Substitutions in a minibinder against Tatumella UPF0102 protein NCTC11468_03235

The target is UPF0102 protein NCTC11468_03235, from Tatumella.

Target sequence: MESVFSGTDRSGTTDRTLIGKGYEWRARHFLQQAGLQWVASNVRYPYGEIDLIMRDICGWVFVEVRFRKNDRFGGALASITRDKKRRLLRAAAAWLAARQQSFATDCCRFDIIAVTGNDVQWIQNAFDTEM

Starting binder sequence: QEIFNLDDEKEFDILFRLFMILEDLEKNHENKPIAKRLKKKIMKIQEELDKRQQERFEREQRQ

All structures and binding outcomes here are computed predictions, not measurements.

Trial 1. Problem: Are Q1N, E9K, E26Q and F57S likely to hurt the starting binder, our first reference? Solution: Yes, predicted binding worsens. In the reference, F57 rests against target Q37, V39, R55 and W60, and binder E9 hydrogen-bonds to target H29 and Q33. Serine is probably too small to cover the ring's patch, but the variant cannot be placed reliably, so the cause is uncertain. The reference stays.

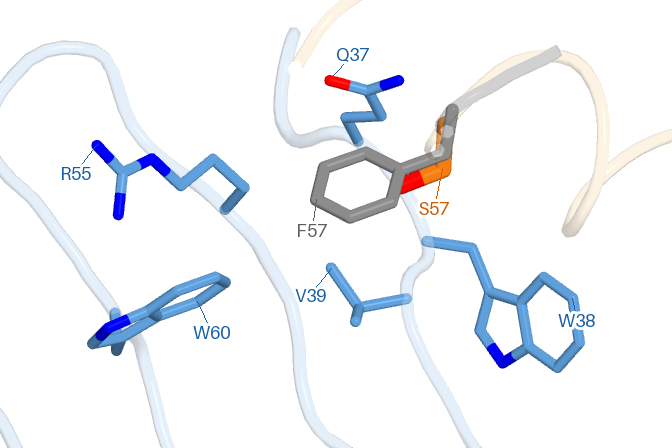
F57S overlaid on the reference pose, with the old side chain gray, the new one orange, and target Q37, V39, R55 and W60 blue. Dashes in these pictures mark polar contacts in a single prediction; a bond that most other predictions lack is treated as absent in the text.

Trial 2. Problem: I3A with F57M: good idea or bad idea for binding? Solution: Bad idea; predicted binding drops, and the pair is discarded. Binder I3, in the opening loop, and F57, on helix 2, both touch target Q37. No dependable pose emerges, but alanine has less reach than isoleucine, and flexible methionine may be a poor substitute for a flat ring.

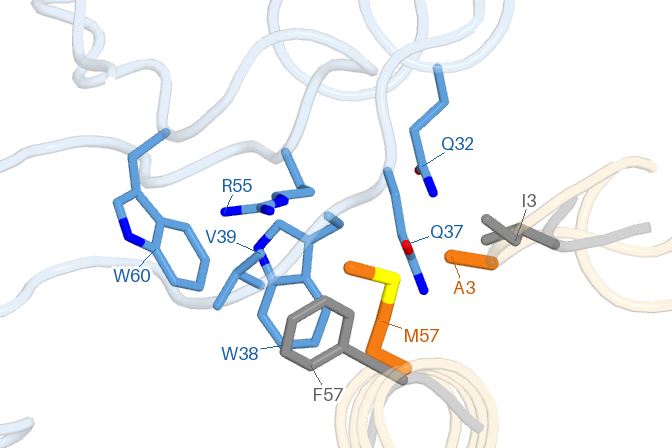
F57M and I3A overlaid on the reference pose, near target Q37, V39, R55 and W60.

Trial 3. Problem: Would D13E, Q53K, Q54M and E60R be a step backward? Solution: Yes, modelled binding worsens, so the reference stands. Of these binder residues, only Q53 is closely engaged, hydrogen-bonding to target R28 and Q32 and lying against W38. Lysine cannot accept a hydrogen bond from arginine and may repel it, though the variant's placement is too uncertain to confirm this.

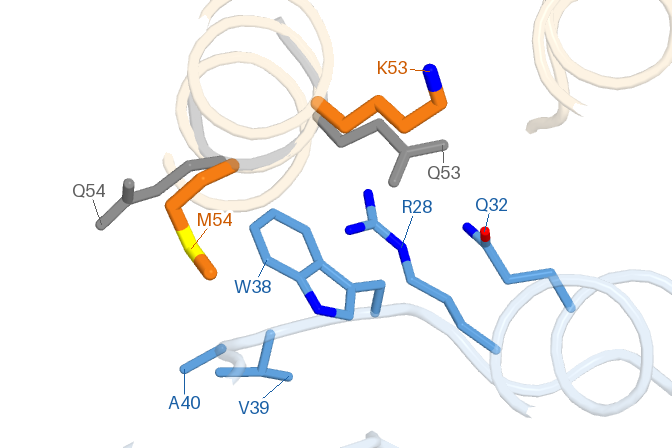
Q53K and Q54M overlaid on the reference pose, near target R28, Q32 and W38.

Trial 4. Problem: Are F12A, L49V, D50W and E60Q likely to harm the interaction? Solution: Yes, they are predicted to harm it, and the set is dropped. Binder F12 and L49 both contact target W25 in the reference, while binder D50 forms a salt bridge with target R28. Tryptophan replaces that charge with bulk, a plausible cost, although no trustworthy pose is available to check.

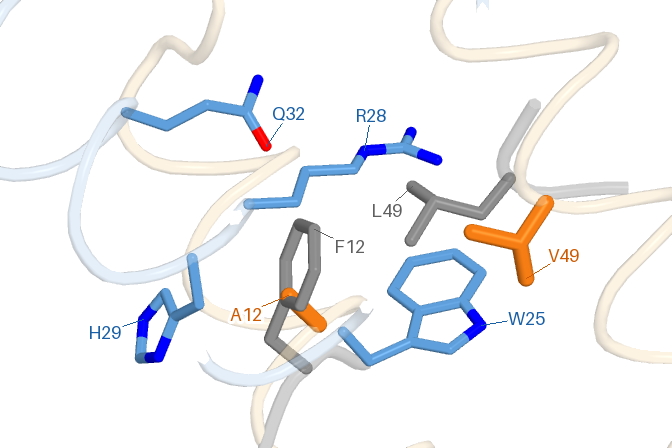
F12A and L49V overlaid on the reference pose, near target W25, R28, H29 and Q32.

Trial 5. Problem: F19D with Q46L: good idea or bad? Solution: Bad idea; computed binding falls, and neither is kept. Binder F19, on helix 1, covers target L18, K21, G22 and W25, and binder Q46 also touches that tryptophan. The variant finds no clear pose, perhaps because burying a small, charged aspartate against this largely nonpolar surface is costly.

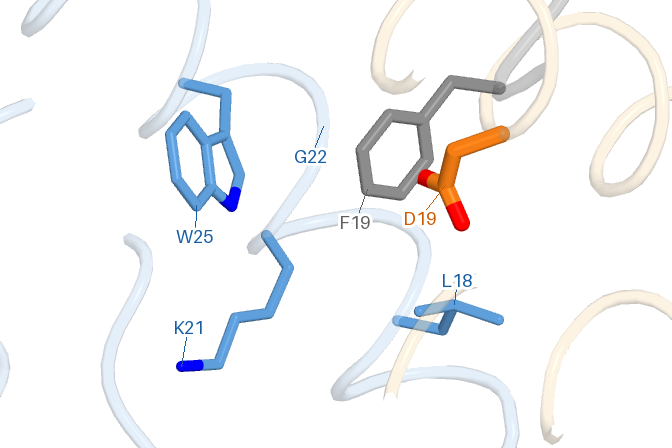
F19D overlaid on the reference pose, near target L18, K21, G22 and W25.

Trial 6. Problem: Would I3G, F4Q, F12S and Q46K be a step backward? Solution: No, the prediction is more like standing still, and the reference stays. Binder positions 3 and 4 lose their hold on the target. S12 trades the ring's packing against target W25, R28, H29 and Q32 for a hydrogen bond to H29. Binder K46 still touches target W25 but brings a like charge near R28. Either the lost packing matters little, or gains and losses cancel.

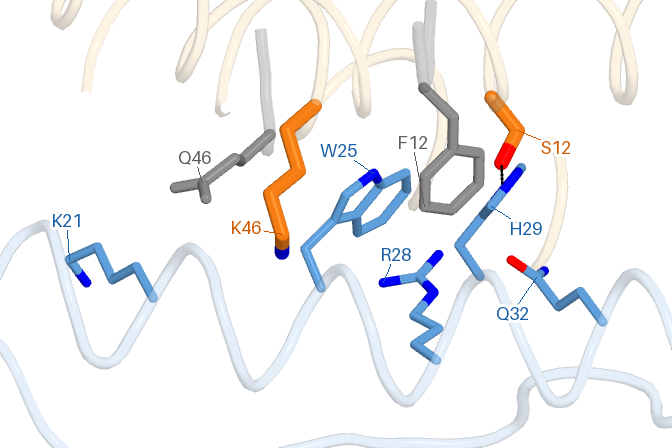
F12S and Q46K with target W25, R28, H29 and Q32.

Trial 7. Problem: Are F12V, F16H, F19V and Q53L likely to hurt the interaction? Solution: Yes, predicted binding weakens, and all are discarded. The three binder phenylalanines surround target W25, with F16 also reaching target R26 and H29. Shrinking them together probably strips too much nonpolar surface from helix 1, while leucine cannot make the hydrogen bonds of binder Q53. Without a reliable pose, both explanations remain inferences.

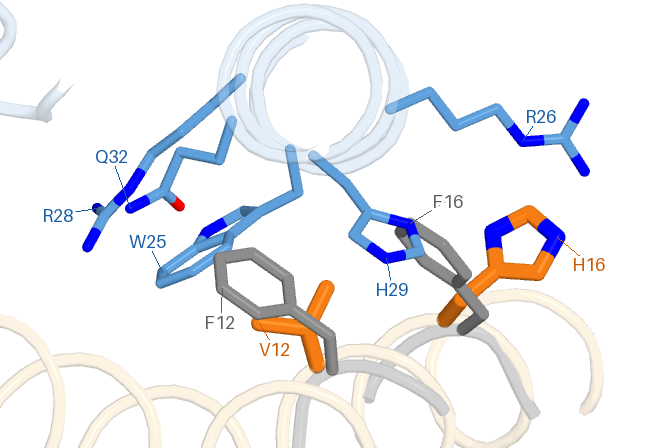
F12V and F16H overlaid on the reference pose, near target W25, R26, H29 and Q32.

Trial 8. Problem: F19I, E23W, K39R and F57D: good idea or bad for binding? Solution: Bad idea; expected binding drops, leaving the reference in place. The binder gives up the ring that meets target L18 and W25 and the one that meets target V39 and W60. Arginine at least preserves the charge with which binder K39 pairs with target D15. The lost rings are plausible culprits, but the variant's placement is unresolved.

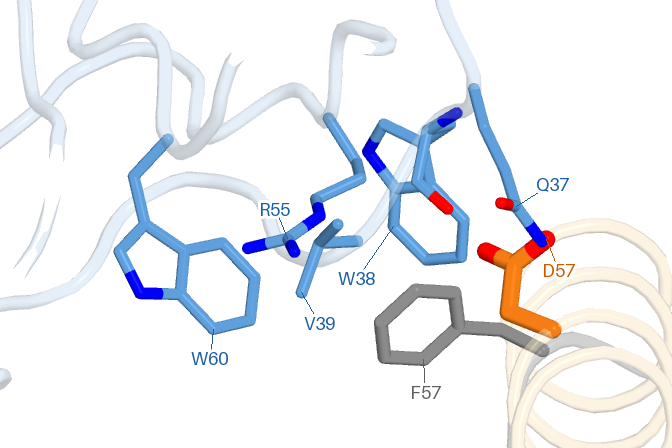
F57D overlaid on the reference pose, near target Q37, V39, R55 and W60.

Trial 9. Problem: Would K39A with F57M set this binder back? Solution: Yes, predicted binding worsens, and the pair is dropped. Alanine cannot form the salt bridge to target D15, and methionine again replaces the ring beside target W60. Helix 2 may thus loosen at two distant points, though no dependable pose shows which matters more.

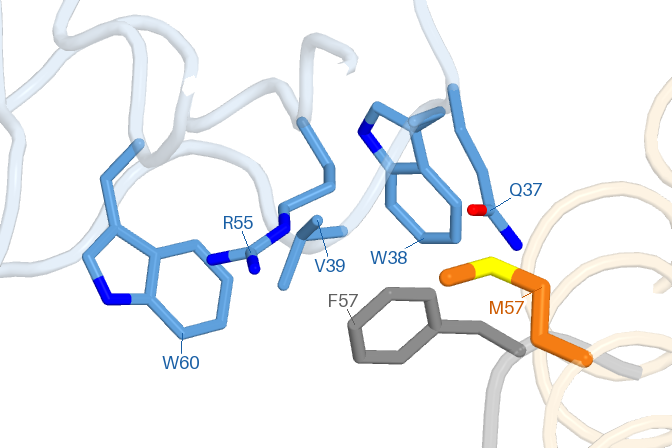
F57M overlaid on the reference pose, near target Q37, V39, R55 and W60.

Trial 10. Problem: Are F12S and E23A likely to hurt the interaction? Solution: No, they are predicted to help, and this variant becomes the reference. Binder S12 still touches target W25 and H29. Binder E23 only grazes target K69, whereas A23 settles against target L18 and I19. The pose shifts, bringing binder F16 against target Y23, binder M20 against target I19, and binder E26 against target L18. Smaller side chains may let helix 1 seat more closely, with alanine suiting the nonpolar patch better than glutamate. The credit belongs to the pair.

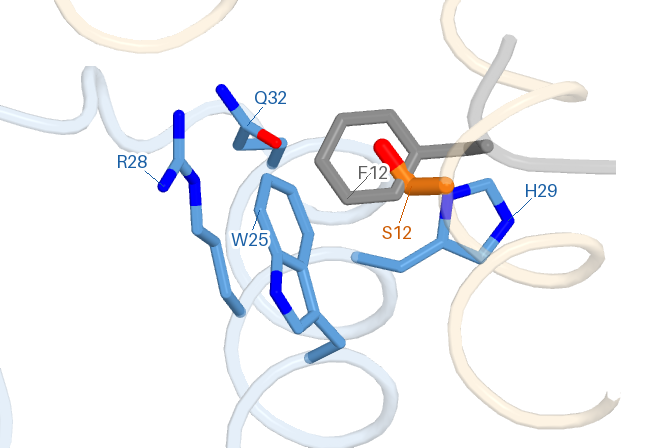
F12S with target W25, R28, H29 and Q32.

Trial 11. Problem: K10L, Q46W, Q53K and F57Y: good idea or bad? Solution: Bad idea; predicted binding drops sharply, and none is kept. Binder K10 has no lasting target contact. Tryptophan may crowd target W25, lysine again replaces a hydrogen-bond partner of target R28 with a like charge, and tyrosine adds a hydroxyl near target V39 and W60. The variant cannot be placed with confidence, so these possibilities stay entangled.

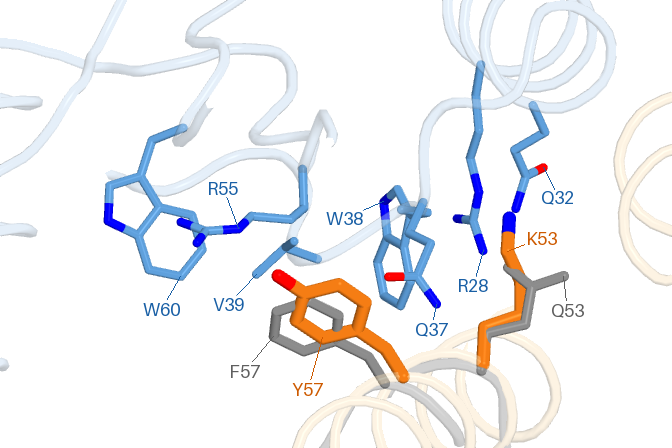
F57Y and Q53K overlaid on the reference pose, near target R28, Q32, W38, V39 and W60.

Trial 12. Problem: Would F19Y with D50E be a step backward? Solution: No, a predicted step forward, and both enter the reference. Binder Y19 keeps the ring's contacts with target L18, K21, G22 and W25. Binder E50 retains the salt bridge to target R28 and the contact with W38, and now reaches W25, presumably through its extra methylene. Elsewhere, binder S12 gains a hydrogen bond to target Q32 and binder D13 meets target H29, while some packing disappears, including binder A23 against target I19. Together, these conservative substitutions appear to refine the fit.

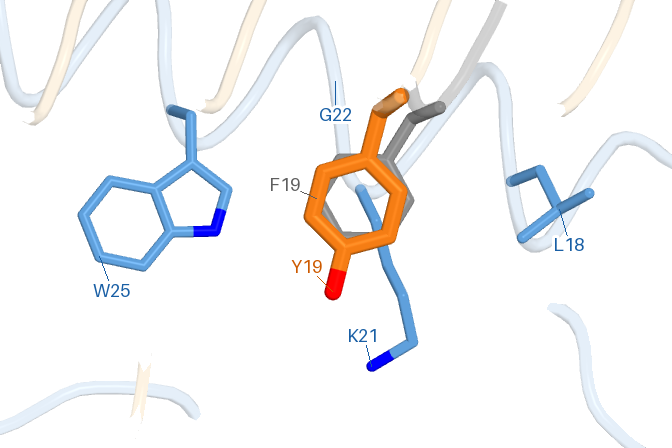
F19Y with target L18, K21, G22 and W25.

Trial 13. Problem: Are E9D, E50N, Q53M and F57M likely to harm the interaction? Solution: Yes, modelled binding is far worse, so the reference holds. Binder N50 hydrogen-bonds to target R28 and Q32 but lacks the salt bridge and the packing against W25 and W38. In a shifted pose, binder M53 leaves target R28 and W38 for Q32 and Q33, and binder M57 leaves target V39, R55 and W60 for G35, L36 and Q37. Hydrogen bonds from binder D9 to target H29 and Q33, and a new salt bridge from binder D13 to target R26, apparently cannot repay the losses on helix 2.

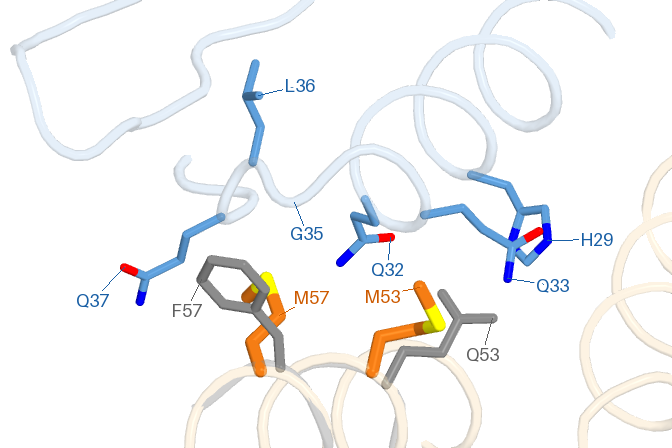
F57M and Q53M near target Q32, Q33, G35, L36 and Q37, with the old binder overlaid on the new pose.

Trial 14. Problem: D8E, E26V, M43E and L49V: good idea or bad for binding? Solution: Good idea; predicted affinity rises, and all four join the reference. Binder V26 keeps the contact with target L18 while removing a negative charge near target D15, which binder K27 now touches. Binder V49 still meets target W25, E8 only brushes the target, and position 43 makes no steady contact before or after. Relief of repulsion is the likeliest explanation, though it is not isolated, and the gain comes despite binder E9 losing a backbone hydrogen bond with target H29.

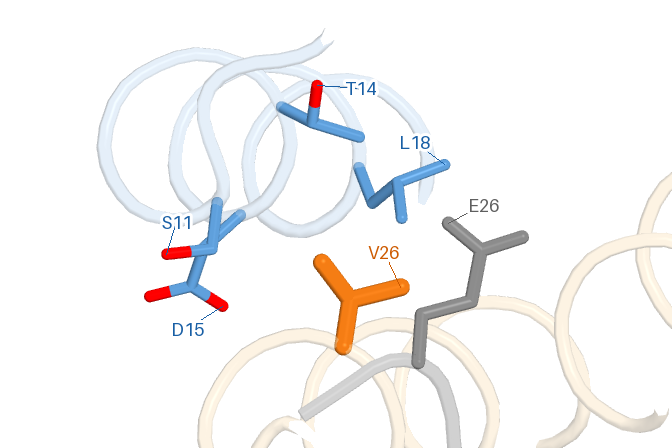
E26V with target S11, T14, D15 and L18.

Trial 15. Problem: Would N5R with L15V be a step backward? Solution: Yes, predicted binding worsens greatly, and both are discarded. Binder position 5 has no steady target contact in either form, and V15 touches target W25 just as L15 does. Nearby contacts rearrange, with binder S12 exchanging its hydrogen bond to target Q32 for bonds to W25 and H29. These contacts do not explain so large a loss. Valine's shorter reach or lower helix propensity might contribute.

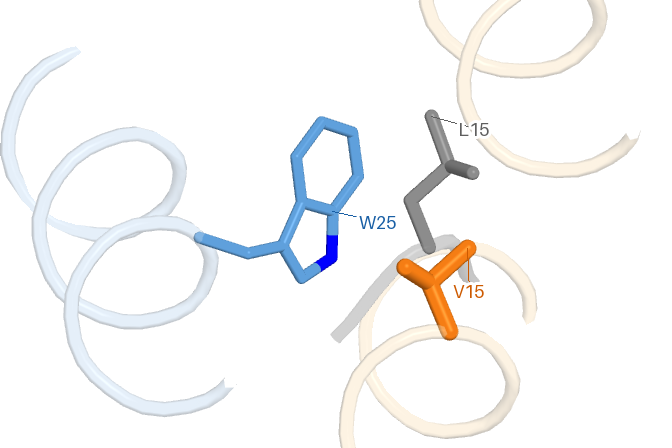
L15V with target W25.

Trial 16. Problem: Are the binder substitutions E9K, Y19L, V26A and H29W likely to hurt the interaction? Solution: Yes, they are predicted to hurt it badly, and the reference stays. In the reference, E9 touches target Q33, Y19 covers target L18, K21, G22 and W25, and V26 meets target L18. The binder's own H29 lies in a loop without lasting target contact. No reliable pose results, but losing the ring and trimming the valine plausibly thins the packing around target L18.

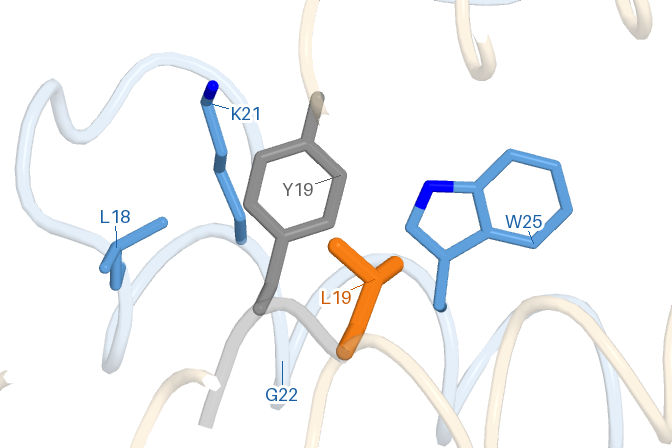
Y19L with target L18, K21, G22 and W25.

The best design is that of trial 14, carrying D8E, F12S, F19Y, E23A, E26V, M43E, L49V and D50E. It is predicted to bind far better than the start, with a confidently modelled interface.

Final binder sequence: QEIFNLDEEKESDILFRLYMILADLVKNHENKPIAKRLKKKIEKIQEEVEKRQQERFEREQRQ

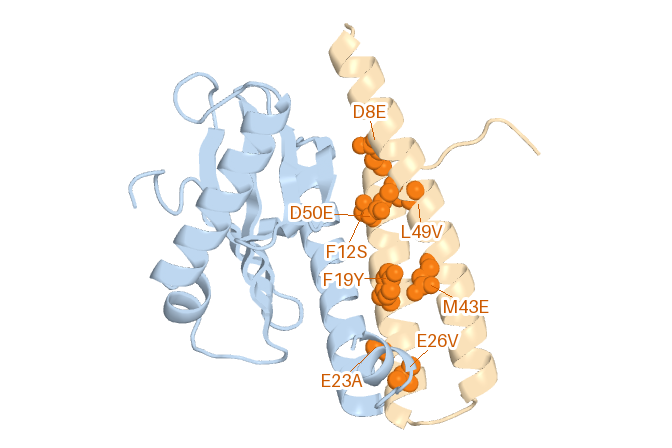
The final complex, with the target pale blue, the binder pale orange, and side chains that differ from the start as orange spheres.

The predictions favor a binder whose two helices gather around target W25. On helix 1, that means L15, F16 and an aromatic ring at position 19, tyrosine in the best design. Serine at binder position 12 and alanine at 23 are favored as a pair. Nonpolar binder M20, L22, A23 and V26 cover the patch around target L18 and I19, where an acid close to target D15 seems best avoided.

On helix 2, the predictions favor an acid at position 50, glutamate in the best design, to pair with target R28. They also favor glutamine at 53 to hydrogen-bond with target R28 and Q32, and phenylalanine at 57 to cover target V39, R55 and W60. Every variant that removes the ring at binder position 19 or the charge at 50, or replaces L15, Q53 or F57, fares worse. Those substitutions are best avoided, although each is tested only alongside others.